User: The target is a bacterial putative pre-16S rRNA nuclease.

Target sequence: MQILAFDFGTQYIGVAVGQTITKTSSPLIVINVAREGAEIWKTISNLIDEWKPDQLLVGKPLNMDGTTSDMMKKVDPFFQKLQKISNIPCELVDERLTSFEAKQLMQKDSKDDRIDDLAAKIFLDNWIEHYVNSN

Starting minibinder sequence: NIVEHDDGTVTVTFTSTARRADGTLARAEQAMRVRKGDIRDYRIAEMKFLEALAERVEAEDRRAAQ

The predicted pose of the binder on its target:
């Protein structure tokens, strides 16, 4: 099963790709939302056409205590439109620690905003592990 | 296993295995051309190679289940 994972943010969207048969994943791109505006959907559609995923994942931005964050109000419209344009199963995935862990692991190498696709890879790896162990 | 070319690309040979439903291993090997020193291009090529191996295993498993 091929998977695209999205770490949605208002400035950047991190994208990762994964495969359940080989149990592999990779960060793919970071979409600059401020720069691209509405054209992000063309970029996303091109990624879907290129990678032909069977499943889409979107990070669920919860506060550390598990309550819904203010970001969730902006993730919901993104999730709904992603479902509509792709016609592929979409799932919201808990990402409470992934962005923090990505920043800690990559802080030494990162001097730009490219940790978002690594954050997407991290929660995608966790999802793949759970999927493989449950099937 | 890396061959450099005059146009700033290299040829990298990927090898990997994936487990079939019957527990046997499928092996694949493929030479792919990527831009020299471009880690992102290398990662994308690797994921394309792994996608192809997975599609092959899925097709084989479907045929064996018929």
């Amino acid at each position: 099963m091929q998977i695209l994972a999205f770490d949605f943010g208002t400035q950047y969207i991190g994208v990762a790709v994964g495969q359940t048969i080989t149990k592999t994943s990779s960060p793919l791109i970071v979409i600059n939302v401020a720069r691209e505006g509405a054209e992000i959907w063309k970029t996303i559609s091109n990624l879907i056409d290129e990678w032909k995923p069977d499943q889409l994942l979107v990070g669920k931005p919860l506060n550390m205590d598990g309550t819904t964050s203010d970001m969730m109000k902006k993730v919901d419209p993104f999730f709904q439109k992603l479902q509509k344009i792709s016609n592929i199963p979409c799932e919201l995935v808990d990402e409470r620690l992934t962005s923090f862990e990505a920043k800690q692991l990559m802080q030494k190498d990162s001097k730009d905003d490219r940790i978002d696709d690594l954050a997407a890879k991290i929660f995608l790896d966790n999802w793949i592990e759970h999927y493989v162990n449950s099937n | 296993n890396i061959v450099e070319h005059d146009d700033g690309t290299v040829t990298v040979t990927f090898t990997s295995t994936a487990r079939r439903a019957d527990g046997t291993l499928a092996r694949a090997e493929q030479a792919m051309r990527v831009r020299k020193g471009d880690i992102r291009d290398y990662r994308i090529a690797e994921m394309k190679f792994l996608e192809a191996l997975a599609e092959r295993v899925e097709a084989e498993d479907r045929r064996a289940a018929q």

Expert: Every structure and outcome discussed here is a model's prediction, not an experimental measurement.

User: What does mutating Lys48 to Ile in the binder's helix do?

Expert: Lys48 lies against target Glu50 and Trp51, forming a salt bridge with Glu50 and a hydrogen bond to its backbone. The variant ranks far worse than the start. The model cannot place it reliably, plausibly because isoleucine can make neither polar interaction.

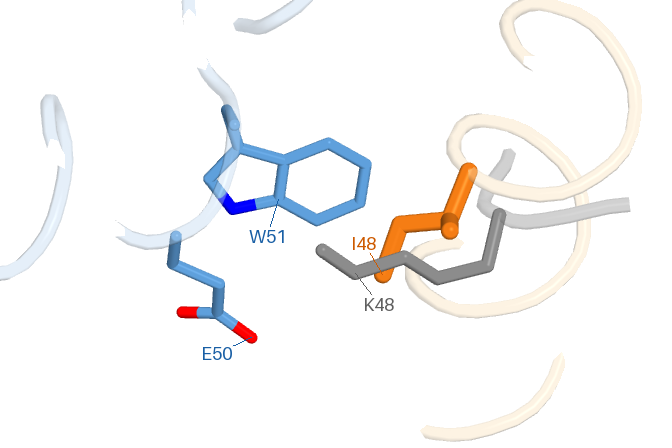
Lys48 to Ile is overlaid on the parent pose, with the old side chain gray, the new one orange, and target Glu50 and Trp51 blue. The close-ups each come from a single predicted structure, whose polar contacts are dashed; only those that persist from model to model count as bonds in the text.

User: And binder Arg40 to Met?

Expert: Arg40, on the same helix, hydrogen-bonds to the backbone of target Leu28. This variant is a poorer predicted binder. Its placement is uncertain, but methionine's side chain cannot donate that bond.

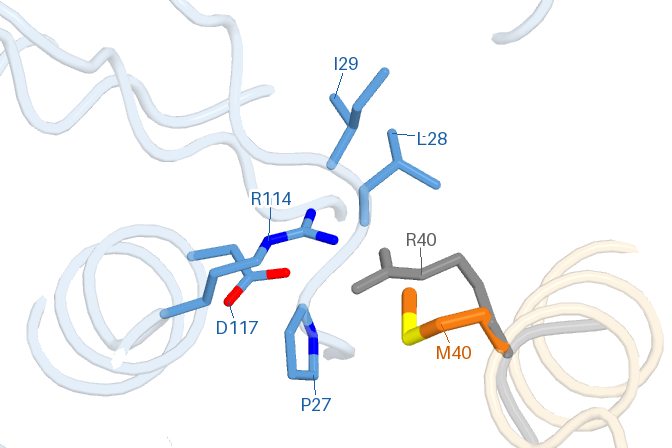
Arg40 to Met is shown near target Leu28, Arg114 and Asp117.

User: What about Lys48 to Asp with Glu51 to Phe?

Expert: Lys48 pairs with target Glu50, while binder Glu51 touches target Gln2. By the model, this variant is much less likely to bind. No dependable pose emerges. Aspartate may repel Glu50, though either mutation could be responsible.

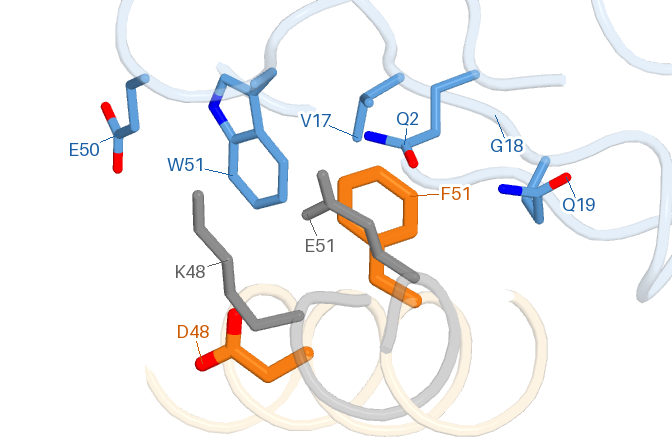
Lys48 to Asp and Glu51 to Phe appear with target Gln2, Glu50 and Trp51.

User: How does Val57 to Thr fare?

Expert: Val57 rests on Ile21 in a target loop. The variant ranks far worse and has no reliable pose. Threonine is similar in shape, so its hydroxyl probably suits this hydrophobic contact poorly.

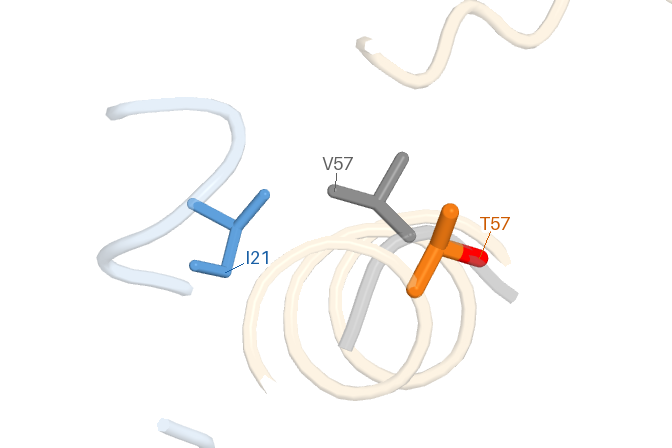
Val57 to Thr is overlaid on the parent pose beside target Ile21.

User: And Glu51 to Ala with Ala54 to Leu?

Expert: Glu51 meets target Gln2, and Ala54 sits against target Gln19 and Ile21. This is a much poorer predicted binder, with uncertain placement. Leucine may be too bulky here, but its effect is not isolated.

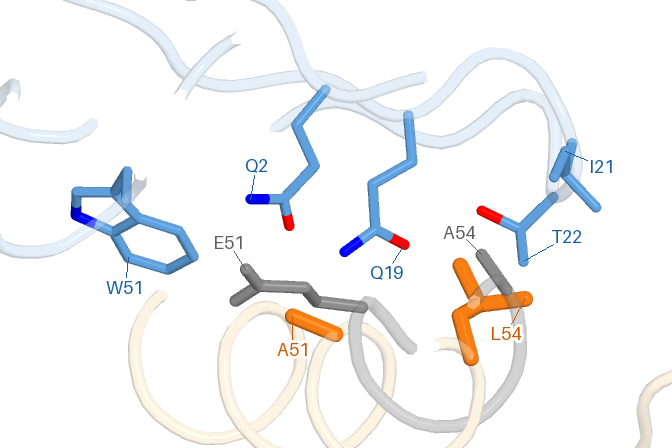
Glu51 to Ala and Ala54 to Leu appear with target Gln2, Gln19 and Ile21.

User: What about Glu51 to Asn with Ala54 to Gly?

Expert: The same contacts with target Gln2, Gln19 and Ile21 are involved. The variant ranks far better and becomes the parent sequence. Asn51 touches both glutamines, while Gly54 only grazes the target. Binder Glu55 now touches and hydrogen-bonds to Gln2, and binder Glu58 bonds to Gln19. Smaller residues may let the helix settle closer, though neither mutation can take sole credit.

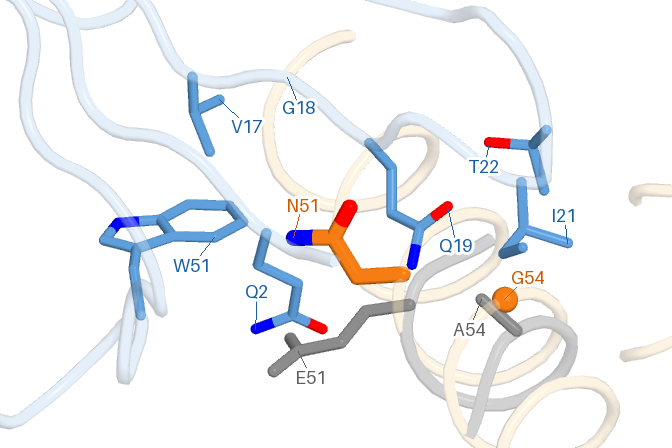
Glu51 to Asn and Ala54 to Gly appear with target Gln2, Gln19 and Ile21.

User: And Lys48 to Thr with Glu55 to Asp?

Expert: Lys48 contacts target Glu50 and Trp51, and Glu55 bonds to target Gln2. The model makes binding much less likely. Thr48 just brushes Trp51, and Asp55 hardly reaches target Gln19. Binder Asn51 gains a hydrogen bond to Gln2, but Glu58 loses its bond to Gln19. Both replacements may be too short.

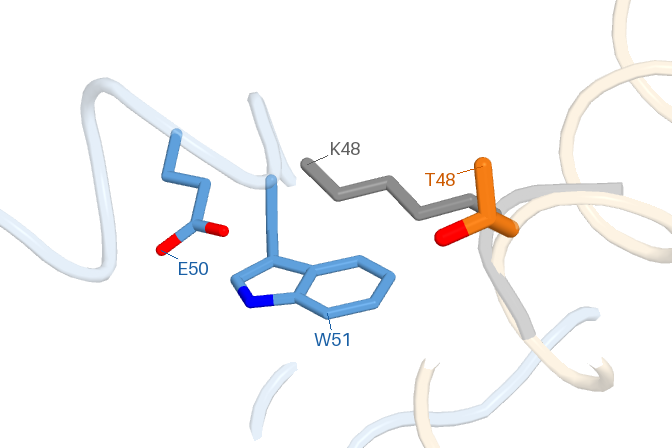
Lys48 to Thr is shown with target Glu50 and Trp51.

User: How about Ile44 to Val with Asn51 to Ala?

Expert: Ile44 touches target Leu28 and Trp51, and Asn51 touches target Gln2 and Gln19. The ranking is about the same, so the parent sequence stays. Val44 keeps Trp51 and Ala51 keeps Gln2, suggesting that the lost contacts matter little.

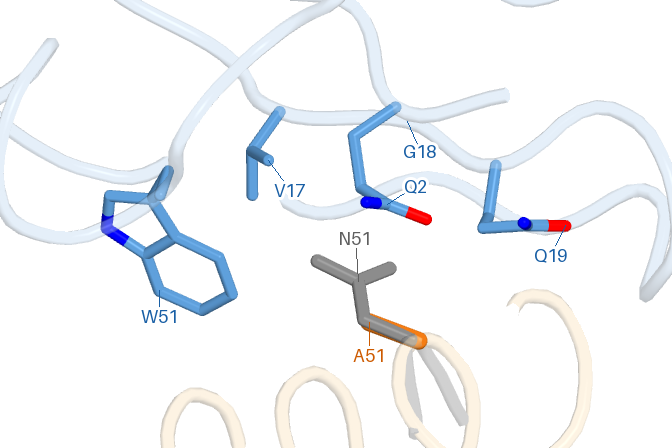
Asn51 to Ala is shown with target Gln2 and Gln19.

User: What does Ile44 to Arg do?

Expert: Isoleucine offers target Leu28 and Trp51 a purely hydrophobic surface. The variant is a better predicted binder and becomes the parent sequence. Arginine keeps both contacts and adds a salt bridge with target Glu50, the likely source of the gain.

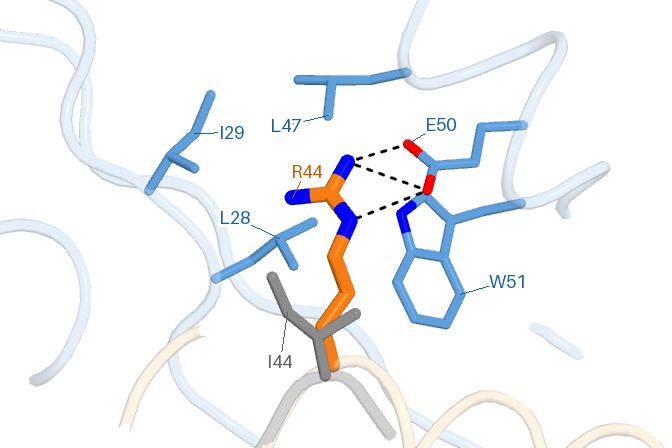
Ile44 to Arg is shown with target Leu28, Glu50 and Trp51.

User: And Ala18 to Leu with Gly54 to Ala?

Expert: Ala18, on a binder strand, and Gly54 both skim target Ile21 and Thr22, with Gly54 also near target Gln19. The variant ranks worse. Leu18 meets Ile21, Ala54 meets Gln19 and Ile21, and binder Asn51 gains hydrogen bonds to Gln2 and Gln19. However, binder Asn51, Leu53 and Val57 lose their packing against Gln19, Thr22 and Ile21, respectively. The added bulk may push the helix away.

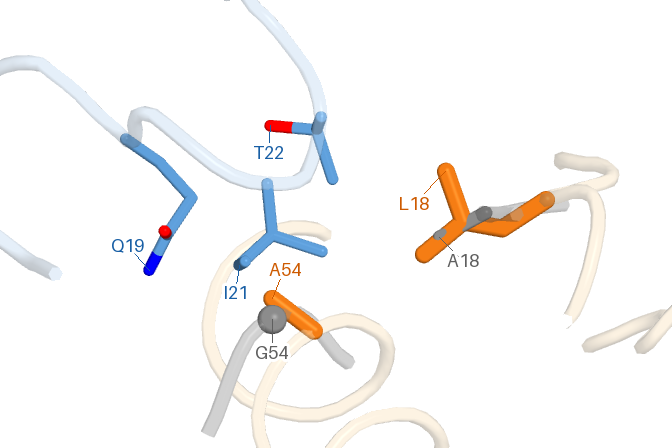
Ala18 to Leu and Gly54 to Ala appear with target Gln19, Ile21 and Thr22.

User: What about Arg44 to Gln with Val57 to Ala?

Expert: Arg44 contacts target Leu28, Glu50 and Trp51, while Val57 covers target Ile21. The result is a much poorer predicted binder that the model cannot dock reliably. Losing the charge, the hydrophobic contact or both could explain it.

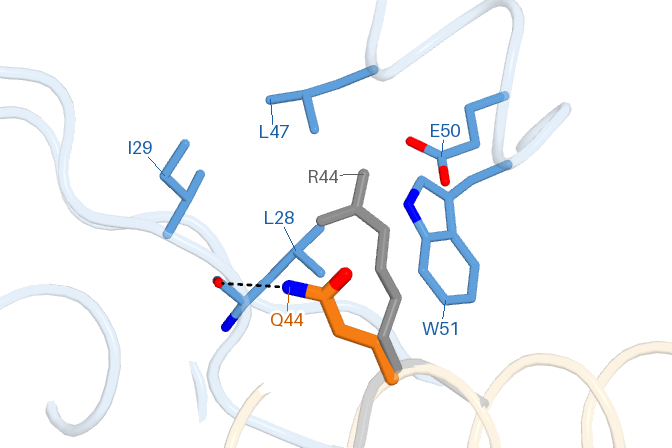
Arg44 to Gln is shown with target Leu28, Glu50 and Trp51.

User: How does Met47 to Gln fare?

Expert: Binder Met47 lies across target Val17, Gly18, Thr24, Ser25, Ser26 and Trp51. This variant ranks better and becomes the parent sequence. Gln47 keeps all but Gly18 and hydrogen-bonds to Thr24. Binder Glu58 also regains its bond to target Gln19, lost when Arg44 came in. A neutral amide probably suits these partly polar strands.

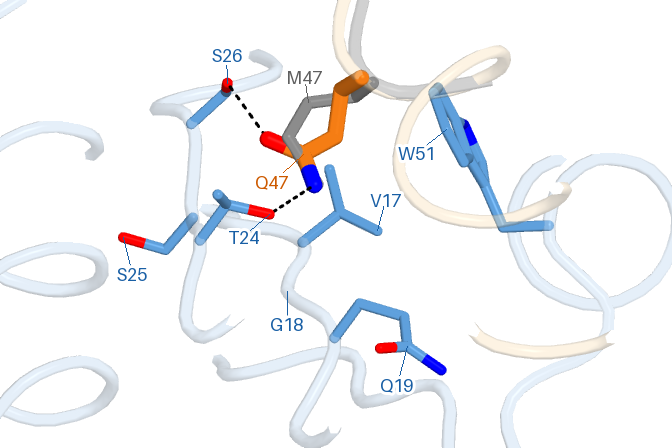
Met47 to Gln is shown with target Val17, Thr24, Ser26 and Trp51.

User: And Arg43 to Gln?

Expert: Arg43 makes only glancing contact with target Ser26 and Pro27. The ranking is essentially unchanged, and the mutation is not kept. Gln43 is equally peripheral, which may be why, although binder Gln47 gains a hydrogen bond to the Ser26 backbone.

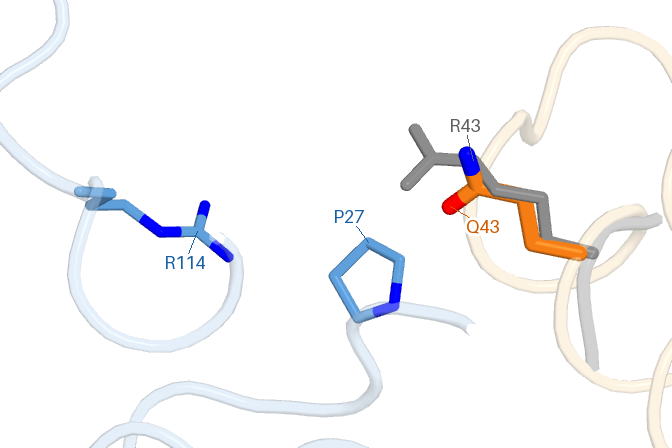
Arg43 to Gln is shown with target Pro27 and Arg114.

User: What about Lys48 to Asn?

Expert: Lys48 holds target Glu50 by both side chain and backbone, and leans on target Trp51. The variant ranks far worse, with no trustworthy pose. Asparagine is polar, but presumably lacks the necessary reach and charge.

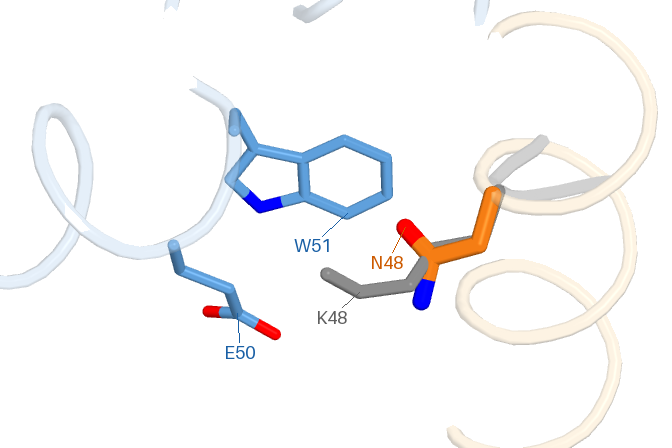
Lys48 to Asn is overlaid on the parent pose beside target Glu50 and Trp51.

User: And Lys48 to Ala?

Expert: The same contacts with target Glu50 and Trp51 are involved. Binding is much less likely, by the model, and the pose is unresolved. Since alanine adds no bulk, the loss of lysine's own interactions seems to be the cause.

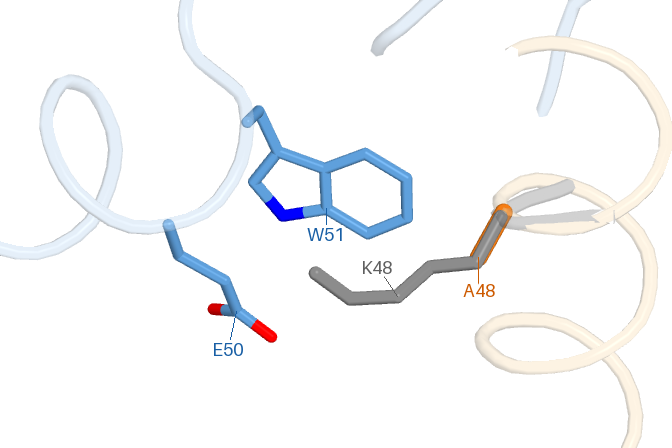
Lys48 to Ala is overlaid on the parent pose beside target Glu50 and Trp51.

User: What does Glu55 to Tyr do?

Expert: Glu55 rests against target Gln2. The variant ranks about level with the parent sequence, which stays. Tyr55 keeps that contact, and binder Asn51 now touches target Trp51. Position 55 apparently does not require a negative charge.

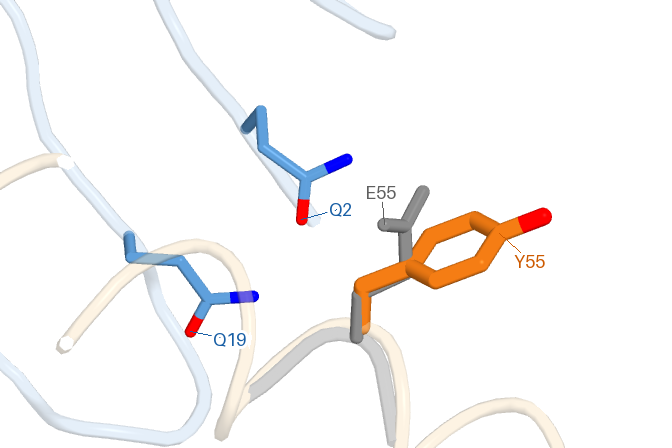
Glu55 to Tyr is shown with target Gln2 and Gln19.

User: How about Asn51 to Tyr?

Expert: Asn51 sits against target Gln2 and Gln19. This is a much poorer predicted binder. Tyr51 keeps Gln2 and makes a backbone hydrogen bond with Gln19, but binder Gln47 loses its bond to target Thr24 and its packing against Thr24 and Ser25. The large ring probably shifts the helix.

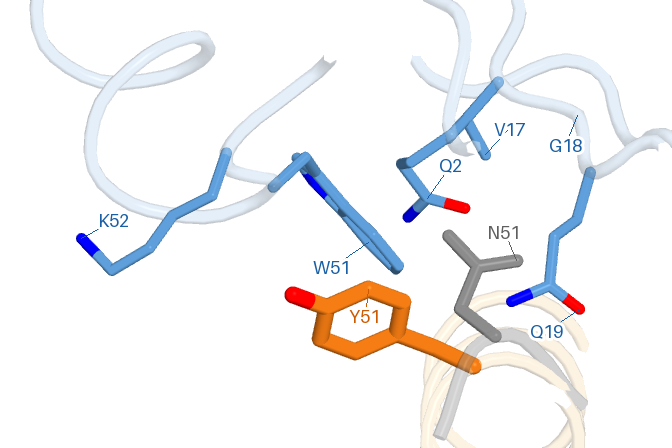
Asn51 to Tyr is shown with target Gln2, Gln19 and Trp51.

User: And Leu50 to Ser?

Expert: Binder Leu50 covers target Thr22 and Thr24. The variant ranks far worse, although serine still touches both. Binder Ala18 gains contact with target Ile21 and Thr22, Gln47 bonds to the target's Ser26 backbone, and Glu58 loses its bond to target Gln19. These contacts do not readily explain the drop; serine may simply bury less surface.

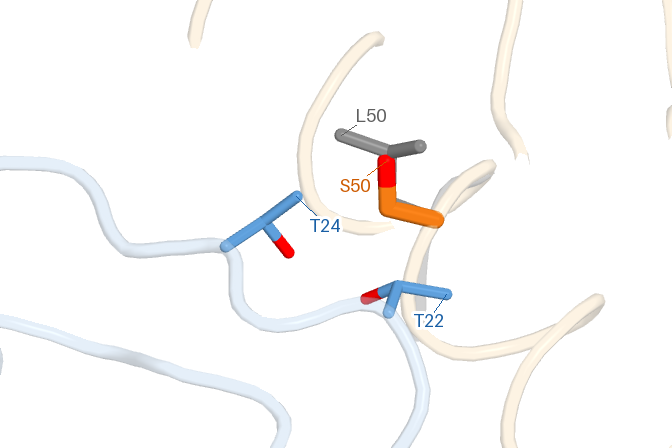
Leu50 to Ser is shown with target Thr22 and Thr24.

User: What about Gln47 to Lys?

Expert: Gln47 bonds to target Thr24 amid Val17, Ser25, Ser26 and Trp51. By the model, the variant is far less likely to bind. It has no reliable placement, perhaps because burying a charge here is costly.

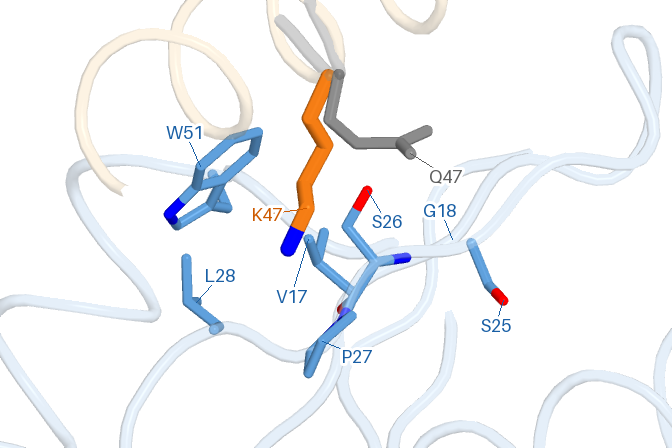
Gln47 to Lys is overlaid on the parent pose near target Val17, Ser26 and Trp51.

User: Which design ranks best overall?

Expert: It combines Ile44 to Arg, Met47 to Gln, Glu51 to Asn and Ala54 to Gly. It ranks far better than the start, and its interface is confidently predicted.

Its sequence is: NIVEHDDGTVTVTFTSTARRADGTLARAEQAMRVRKGDIRDYRRAEQKFLNALGERVEAEDRRAAQ

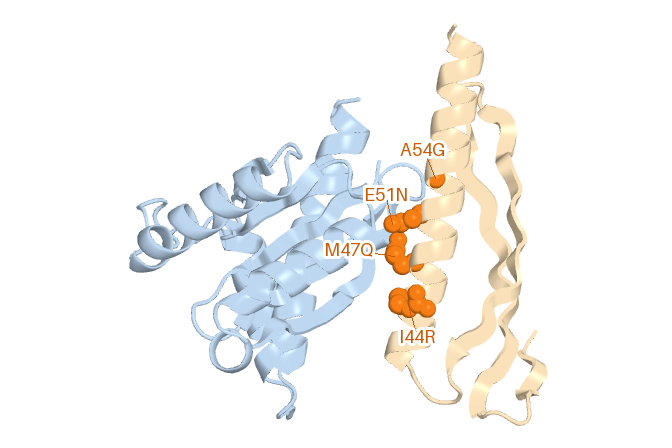
The whole complex shows the target in pale blue and the binder in pale orange, with side chains that differ from the start as orange spheres.

User: What does this target want from a binder?

Expert: The predictions favor a helix with long, positive side chains facing target Glu50 and Trp51. Lys48 tolerates none of the replacements tried, and Arg44 adds another salt bridge. Nearby, binder Arg40 reaches the target's Leu28 backbone and Asp117. At binder position 47, they favor neutral glutamine, which can hydrogen-bond to target Thr24.

Along the target's Ile21, Thr22 and Thr24, they favor hydrophobic Leu50 and Val57, with binder Leu53 also in contact and Glu58 bonding to target Gln19 and the Met1 backbone. Compact residues do best at binder positions 51 and 54, as with asparagine and glycine together, while positions 43 and 55 appear more permissive.

The predictions argue against shortening or neutralizing Lys48, placing a positive charge at 47, putting small polar residues at 50 or 57, and adding bulk around 51 and 54.